Interviewer: The target is an NADH-ubiquinone oxidoreductase complex 1/LYR family protein from leotiomyceta, possibly a single domain: MSPNPQLRRQVINIYKELLYLGREYPLGFDYFRPRLHKAFISKAGERDEDKIRKGIAQAEFVKKEIEALRYPTPSYVTTQTSQD

The starting design is a 93-residue minibinder: MSLFEEALMGIRLGAYIVGLDKLEALKYKGDKEEAKEFFKEFYERRKKIFEEREKIEKENGFASEEEEKEFKKKLKKYFERNEKLWEELEKKQ

Backbone model:
Amino acid sequence: MSPNPQLRRQVINIYKELLYLGREYPLGFDYFRPRLHKAFISKAGERDEDKIRKGIAQAEFVKKEIEALRYPTPSYVTTQTSQD
Amino acid sequence: MSLFEEALMGIRLGAYIVGLDKLEALKYKGDKEEAKEFFKEFYERRKKIFEEREKIEKENGFASEEEEKEFKKKLKKYFERNEKLWEELEKKQ
Repeated sequence: MSPNPQLRRQVINIYKELLYLGREYPLGFDYFRPRLHKAFISKAGERDEDKIRKGIAQAEFVKKEIEALRYPTPSYVTTQTSQD
Repeated sequence: MSLFEEALMGIRLGAYIVGLDKLEALKYKGDKEEAKEFFKEFYERRKKIFEEREKIEKENGFASEEEEKEFKKKLKKYFERNEKLWEELEKKQ
């Protein structure tokens, strides 16, 4: 983890945001979480602040990409159609 | 390509390809009009998002040149599979 507390906070924040996003991940959280964990532990020893900032930017870009890729609810799933 | 990039690429690819399994399931269940509407929105949306991402990546250089080439190669195969499924749906039997 970075000695810079502001960068450490940013890394934790984007990790938490991605974890939250992964709960709605189309292939399921069991697919998403191990891959997310692997990405972040692979950077756990990184101490170069420029590389850390680049990693944060990459993760934020991936977050936006995944958010955009959530496929729409089909038209046959209307407002509040969850009646059993 | 770094372990970080490989792991993130897996997450990215999964988000792009998940709809293909739904398209195949809809095709086999015979709900062709539902499949056509989902396919059009799914395919066009993925293609548009990929094109926008390519522009941003070019300007920022987040990924290595090799990572971008590998991602495009894998995604091209999935887009080609989409086009084949669409052609099969249009032939309607």

Where do they meet?

Designer: The binder's first helix lies across a largely hydrophobic target surface that includes Tyr25, Phe32, Leu36, Ala39, Val62 and Leu69. Its second helix and the following loop run alongside target Gln58, Phe61 and Ala68. These complexes are models, and every binding outcome is predicted from them rather than measured.

Interviewer: What does binder Ala15 to Ile do, in the first helix?

Designer: Predicted affinity is about level, so alanine stays. Both residues make a backbone hydrogen bond to target Tyr25 and touch Leu69. Isoleucine adds packing against target Tyr25, Pro26 and Ile66, but binder Ile11 and Arg46 lose contacts, perhaps cancelling the gain.

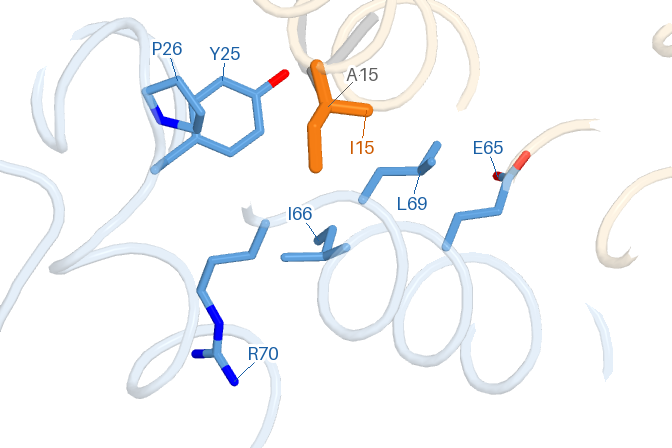
Ala15 to Ile near target Tyr25, Pro26, Ile66 and Leu69, with the old side chain gray, the new orange and the target blue. Only one of the repeated predictions is pictured each time, with dashes for its possible hydrogen bonds; only those that persist from model to model count as bonds in the text.

Interviewer: And Ala7 to Trp, in the same helix?

Designer: Computed binding goes down sharply. Alanine sits against target Lys38 and Ala39, while the tryptophan design cannot be placed reliably. There is probably too little room for its rings.

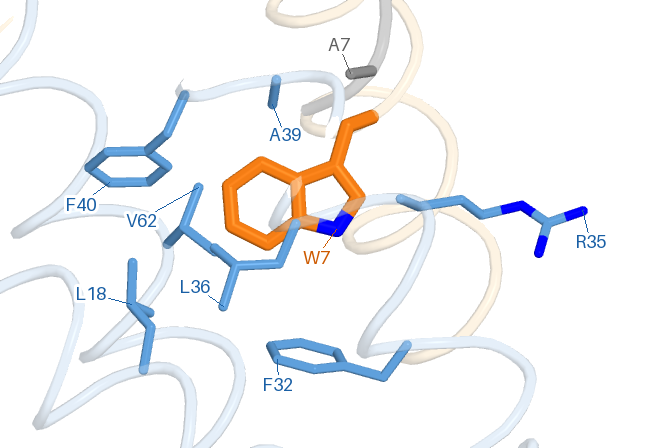
Ala7 to Trp, with target Phe32, Arg35, Leu36 and Ala39.

Interviewer: What about Ala15 to Gly?

Designer: It is predicted to be tolerated, without benefit, and is not kept. The backbone bond to target Tyr25 survives while the Leu69 contact goes, suggesting that alanine's methyl contributes little.

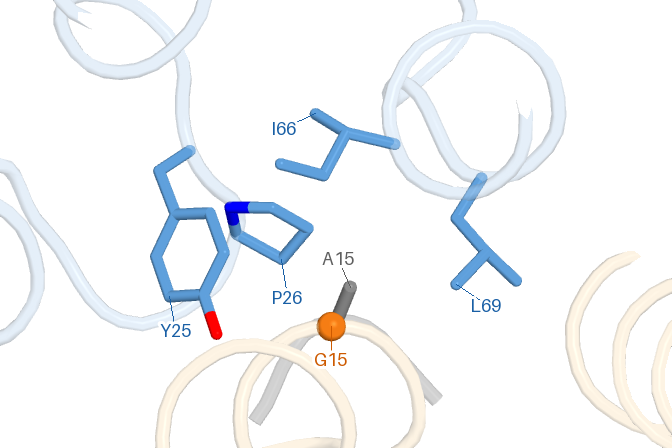
Ala15 to Gly, with target Tyr25 and Leu69.

Interviewer: Ala63 to Leu, in the loop after the second helix?

Designer: The modelled interface improves, making this the best design so far. Alanine has no consistent partner, whereas leucine grazes target Gln58, and binder Phe62 now reaches target Lys54. The benefit may be partly indirect.

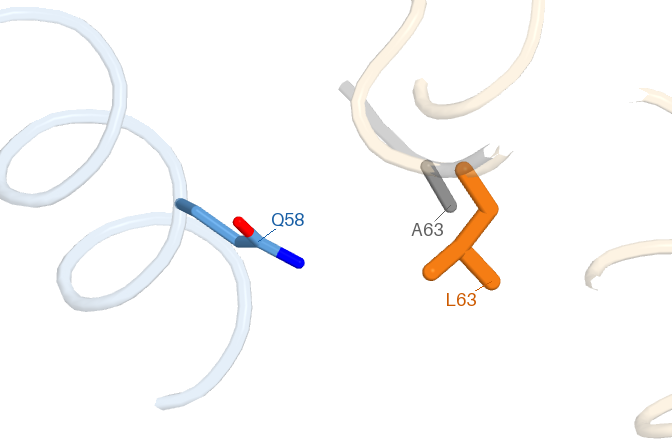
Ala63 to Leu, with target Gln58.

Interviewer: And its neighbor, Phe62 to Pro?

Designer: Predicted affinity rises, and proline is carried forward. Ring packing against target Lys54, Ala57, Gln58 and Phe61 gives way to a backbone hydrogen bond with Lys54, while binder Ile49 picks up target Phe61. Proline restricts the backbone and may settle the loop favorably.

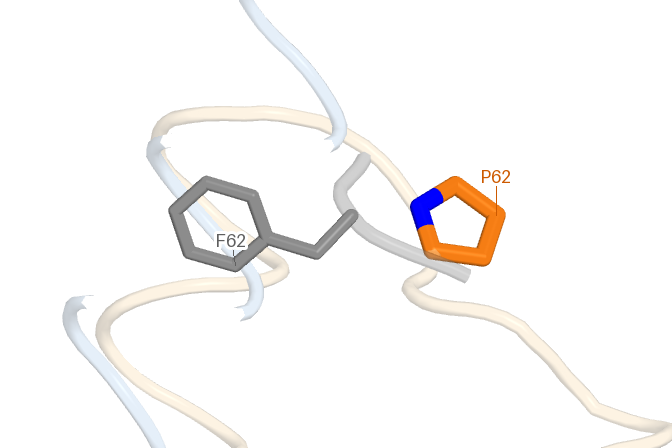
Phe62 to Pro, with the old binder overlaid on the new pose.

Interviewer: What of Glu34 to His, Phe42 to Met and Ile49 to Met together, in the second helix?

Designer: The combination is predicted to be very damaging, leaving no dependable pose. Beforehand, Glu34 skims target Ser75, Phe42 meets target Leu69 and Tyr71, and Ile49 covers target Phe61, Glu65, Ala68 and Leu69. Flexible methionines may fit less well, but no single change can be blamed.

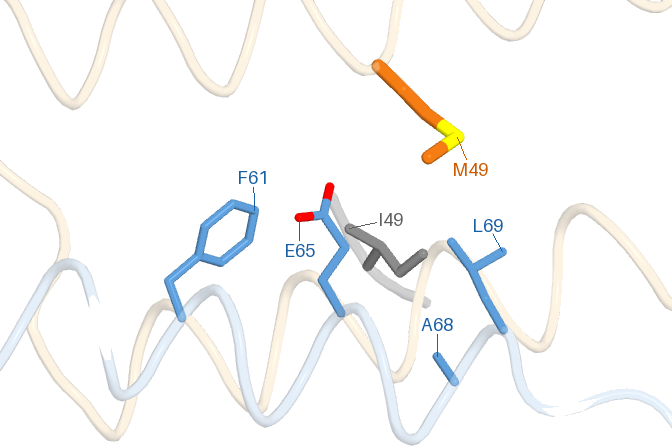
Ile49 to Met, overlaid on the earlier pose, with target Phe61, Glu65, Ala68 and Leu69.

Interviewer: Ala25 to Glu, in the first helix?

Designer: Computed binding goes up, so this joins Leu63 and Pro62 in the best design so far. Alanine's contact with target Tyr76 disappears and glutamate finds no lasting partner, although binder Phe4 gains target Phe40. The contacts don't clearly explain the result.

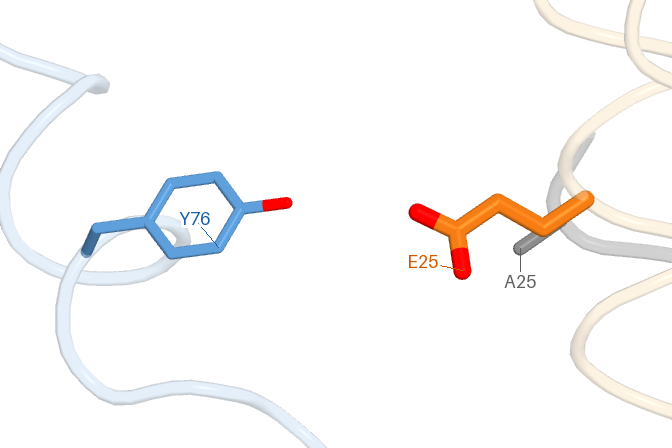
Ala25 to Glu, with target Tyr76.

Interviewer: How does Ala15 to Ile fare on this background?

Designer: Predicted affinity falls steeply. Isoleucine retains alanine's contacts and adds packing against target Tyr25 and Ile66, but binder Ile11 loses target Ile66, Phe4 loses target Phe40, and Phe38 loses target Tyr71. The same change was neutral earlier, so its effect seems to depend on the surrounding design.

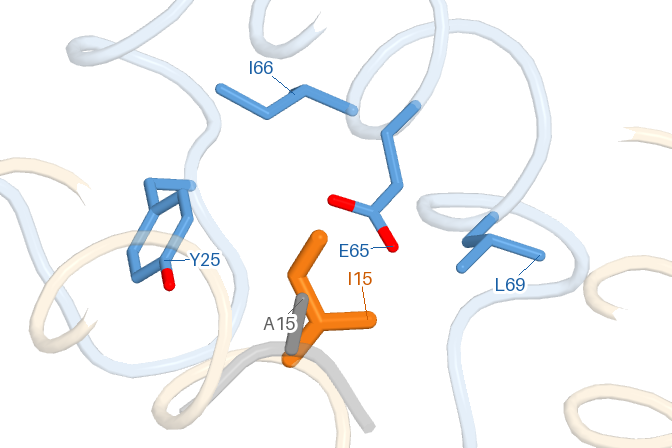
Ala15 to Ile, with target Tyr25, Ile66 and Leu69.

Interviewer: Leu3 to Phe, Leu8 to Tyr and Phe42 to Met together?

Designer: The modelled interface deteriorates badly, with no convincing placement. Leu3 only brushes target Ser42, Leu8 rests against target Ala39 and Val62, and Phe42 meets target Leu69. Tyrosine could crowd position 8, though the changes aren't separated.

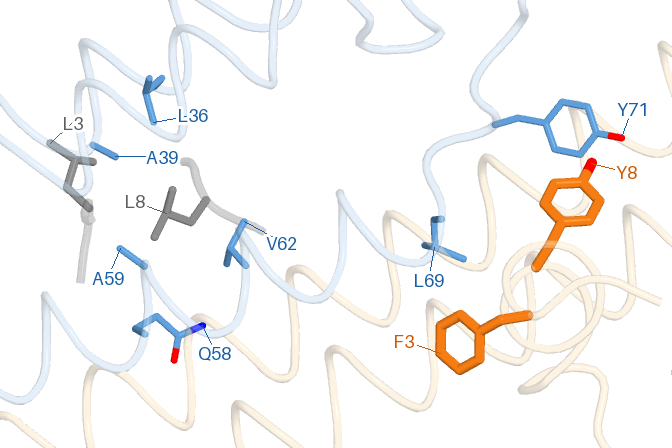
Leu8 to Tyr and Leu3 to Phe, overlaid on the earlier pose, with target Ala39, Gln58 and Val62.

Interviewer: Phe4 to Leu, near the start of the first helix?

Designer: Computed binding goes far down. Leucine keeps target Ala39, Lys43 and Gly55 and the backbone bond to Ser42, but loses Phe40 and Gln58. It apparently cannot fill the space as the flat ring does.

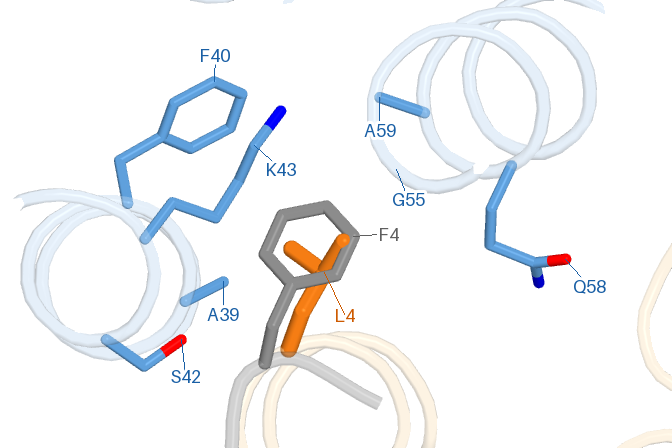
Phe4 to Leu, with target Ala39, Phe40, Lys43 and Gln58.

Interviewer: And Phe4 to Tyr?

Designer: That is also predicted to be severely damaging. The binder shifts, and tyrosine holds none of phenylalanine's contacts. The added hydroxyl may be too bulky here, or costly to bury without a hydrogen-bond partner.

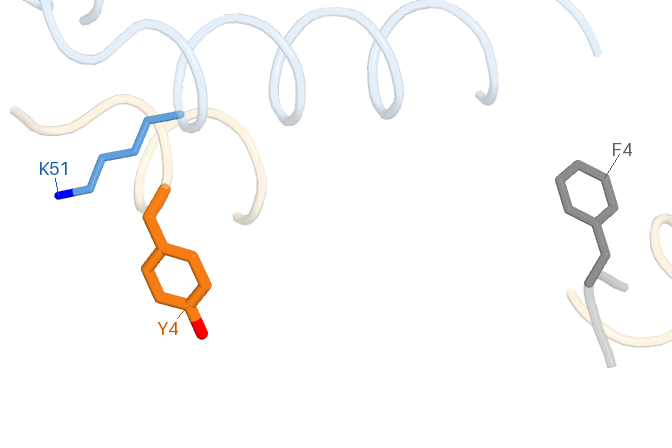
Phe4 to Tyr, with target Lys51 and the old binder overlaid on the new pose.

Interviewer: Val18 to Met, further along that helix?

Designer: Predicted affinity falls a long way. Both side chains touch Pro26 and Leu27 in a target loop, so the contacts leave this unexplained.

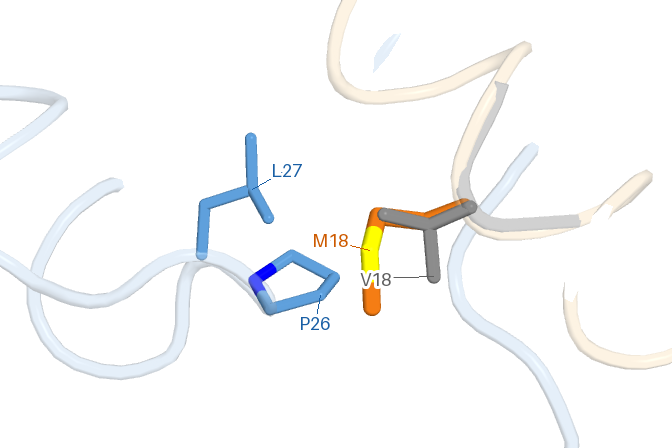
Val18 to Met, with target Pro26 and Leu27.

Interviewer: Gly14 to Ala, one turn earlier?

Designer: The modelled interface deteriorates greatly, and the pose becomes uncertain. Glycine lightly touches target Tyr25 and Leu27. The helix may pass too close there to accommodate even a methyl.

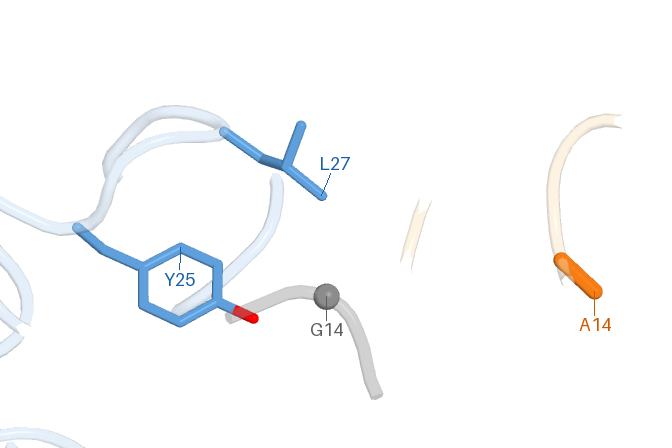
Gly14 to Ala, overlaid on the earlier pose, with target Tyr25 and Leu27.

Interviewer: What happens with Ala15 to Trp?

Designer: Computed binding goes down heavily. Besides target Leu69, tryptophan reaches Leu21, Tyr25, Pro26 and Ile66, but the binder moves. The backbone bonds from position 15 to target Tyr25 and from Gly10 to target Tyr31 vanish. The extra packing seems to cost the helix its seating.

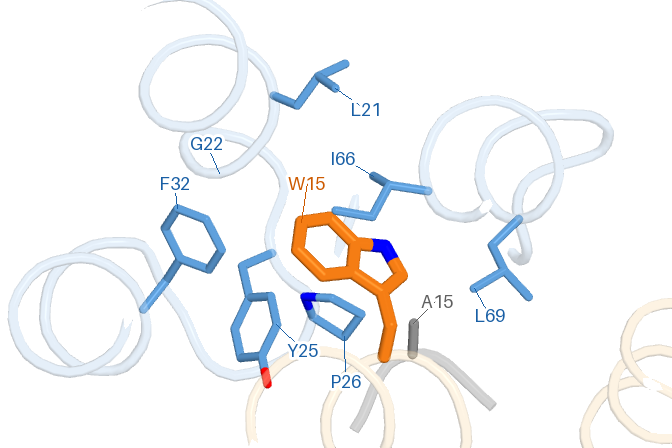
Ala15 to Trp, with target Leu21, Tyr25, Pro26, Ile66 and Leu69.

Interviewer: Ala7 to Val?

Designer: Predicted affinity falls sharply. Valine adds target Arg35 to alanine's contacts, but the backbone bonds to target Ser42 and Tyr31 go, and binder Leu8 loses target Ala39. As with tryptophan here, added bulk probably prevents a close approach.

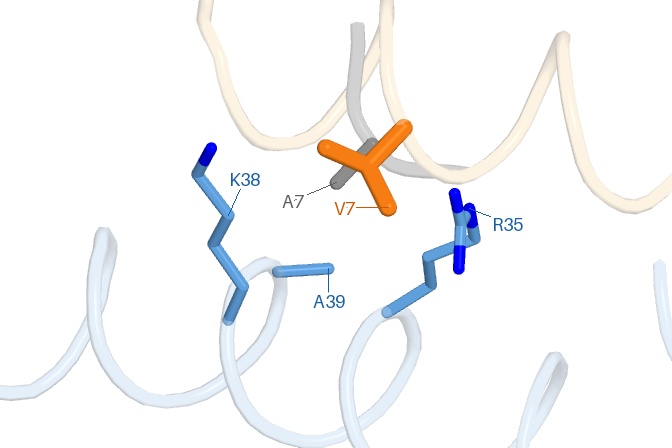
Ala7 to Val, with target Arg35, Lys38 and Ala39.

Interviewer: Glu52 to Pro and Arg53 to Phe in the second helix, with Phe71 to Tyr in the third?

Designer: Together they are predicted to be highly damaging, and no trustworthy pose emerges. The original residues meet target Lys64, Phe61 and, faintly, Glu65, respectively. A helix-breaking proline is a plausible cause, but it isn't isolated.

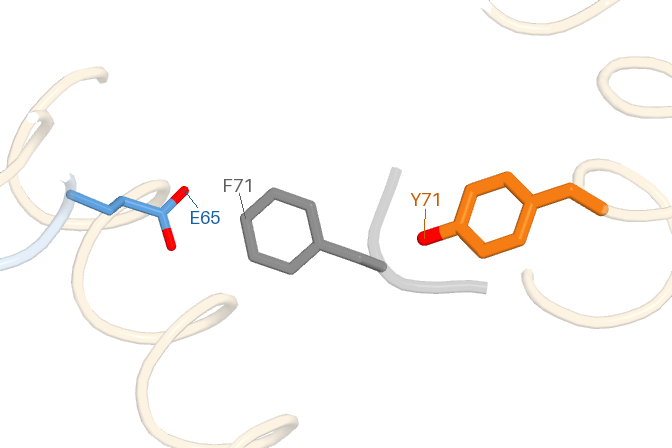
Phe71 to Tyr, overlaid on the earlier pose, with target Glu65.

Interviewer: Tyr16 to Arg, in the first helix?

Designer: Computed binding goes down drastically, without a reliable pose. Tyrosine hydrogen-bonds to target Glu65 and lies against it and Leu69. Arginine could pair with glutamate, but charge apparently cannot replace the ring's fit.

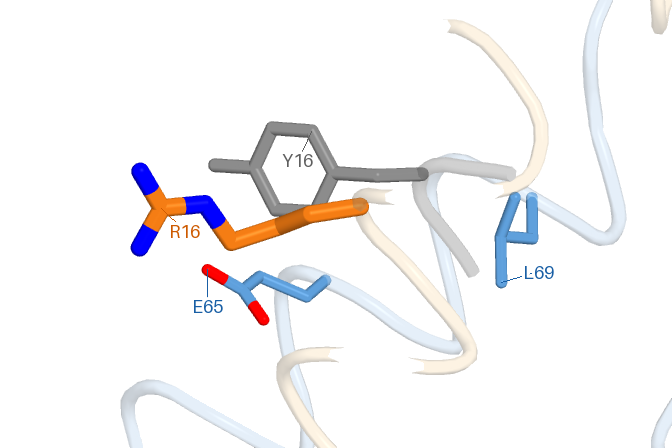
Tyr16 to Arg, overlaid on the earlier pose, with target Glu65 and Leu69.

Interviewer: Ala15 to Ile, Val18 to Thr and Lys27 to Tyr, all in that helix?

Designer: The modelled interface improves, and all three are kept. Isoleucine preserves alanine's contacts and adds packing against target Tyr25, Pro26 and Arg70. Threonine, shaped like valine, still touches target Pro26 and Leu27, while binder position 27 has no regular partner before or after. Isoleucine alone was predicted to be very damaging on this background, so the changes seem to act jointly.

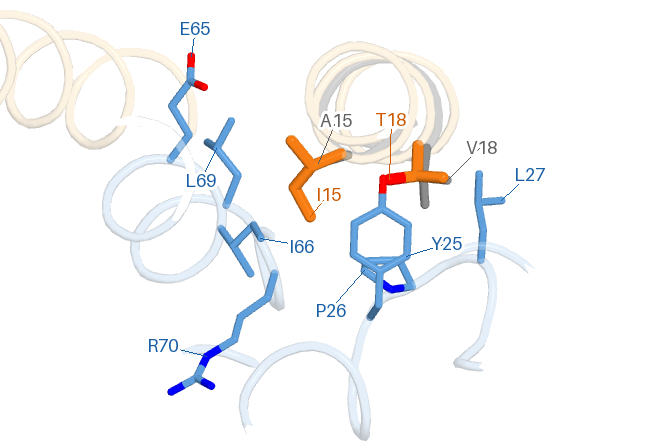
Ala15 to Ile and Val18 to Thr, with target Tyr25, Pro26, Leu27, Leu69 and Arg70.

Interviewer: Which design is best overall?

Designer: That one, carrying Ala15 to Ile, Val18 to Thr, Ala25 to Glu, Lys27 to Tyr, Phe62 to Pro and Ala63 to Leu. Its interface is confidently modelled, and its predicted affinity is far above the starting design's: MSLFEEALMGIRLGIYITGLDKLEELYYKGDKEEAKEFFKEFYERRKKIFEEREKIEKENGPLSEEEEKEFKKKLKKYFERNEKLWEELEKKQ

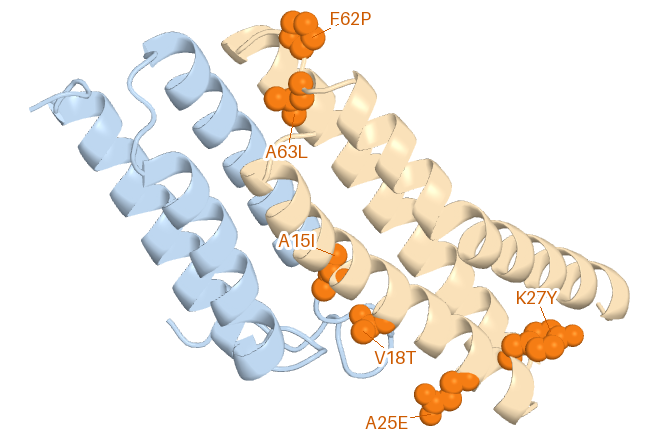
The final complex, with the target pale blue, the binder pale orange and the changed side chains as orange spheres.

Interviewer: What does this target want from a binder?

Designer: The predictions favor a closely seated first helix, with backbone bonds to target Tyr25, Tyr31 and Ser42. On the binder, that means phenylalanine at 4, tiny residues at 7 and 14, tyrosine at 16 and a short branched side chain at 18. Leu8, Ile11, Phe42 and Ile49 supply hydrophobic packing, and Arg12 forms a salt bridge with target Glu65, though none is varied alone. At the edges, the models favor Pro62, Leu63 and Glu25, while Ile15 appears in an improved design only alongside Thr18 and Tyr27. They disfavor extra bulk at 7 or 14, leucine or tyrosine at 4, tryptophan at 15, arginine at 16 and methionine at 18. New contacts seem worth little if they unseat the helix.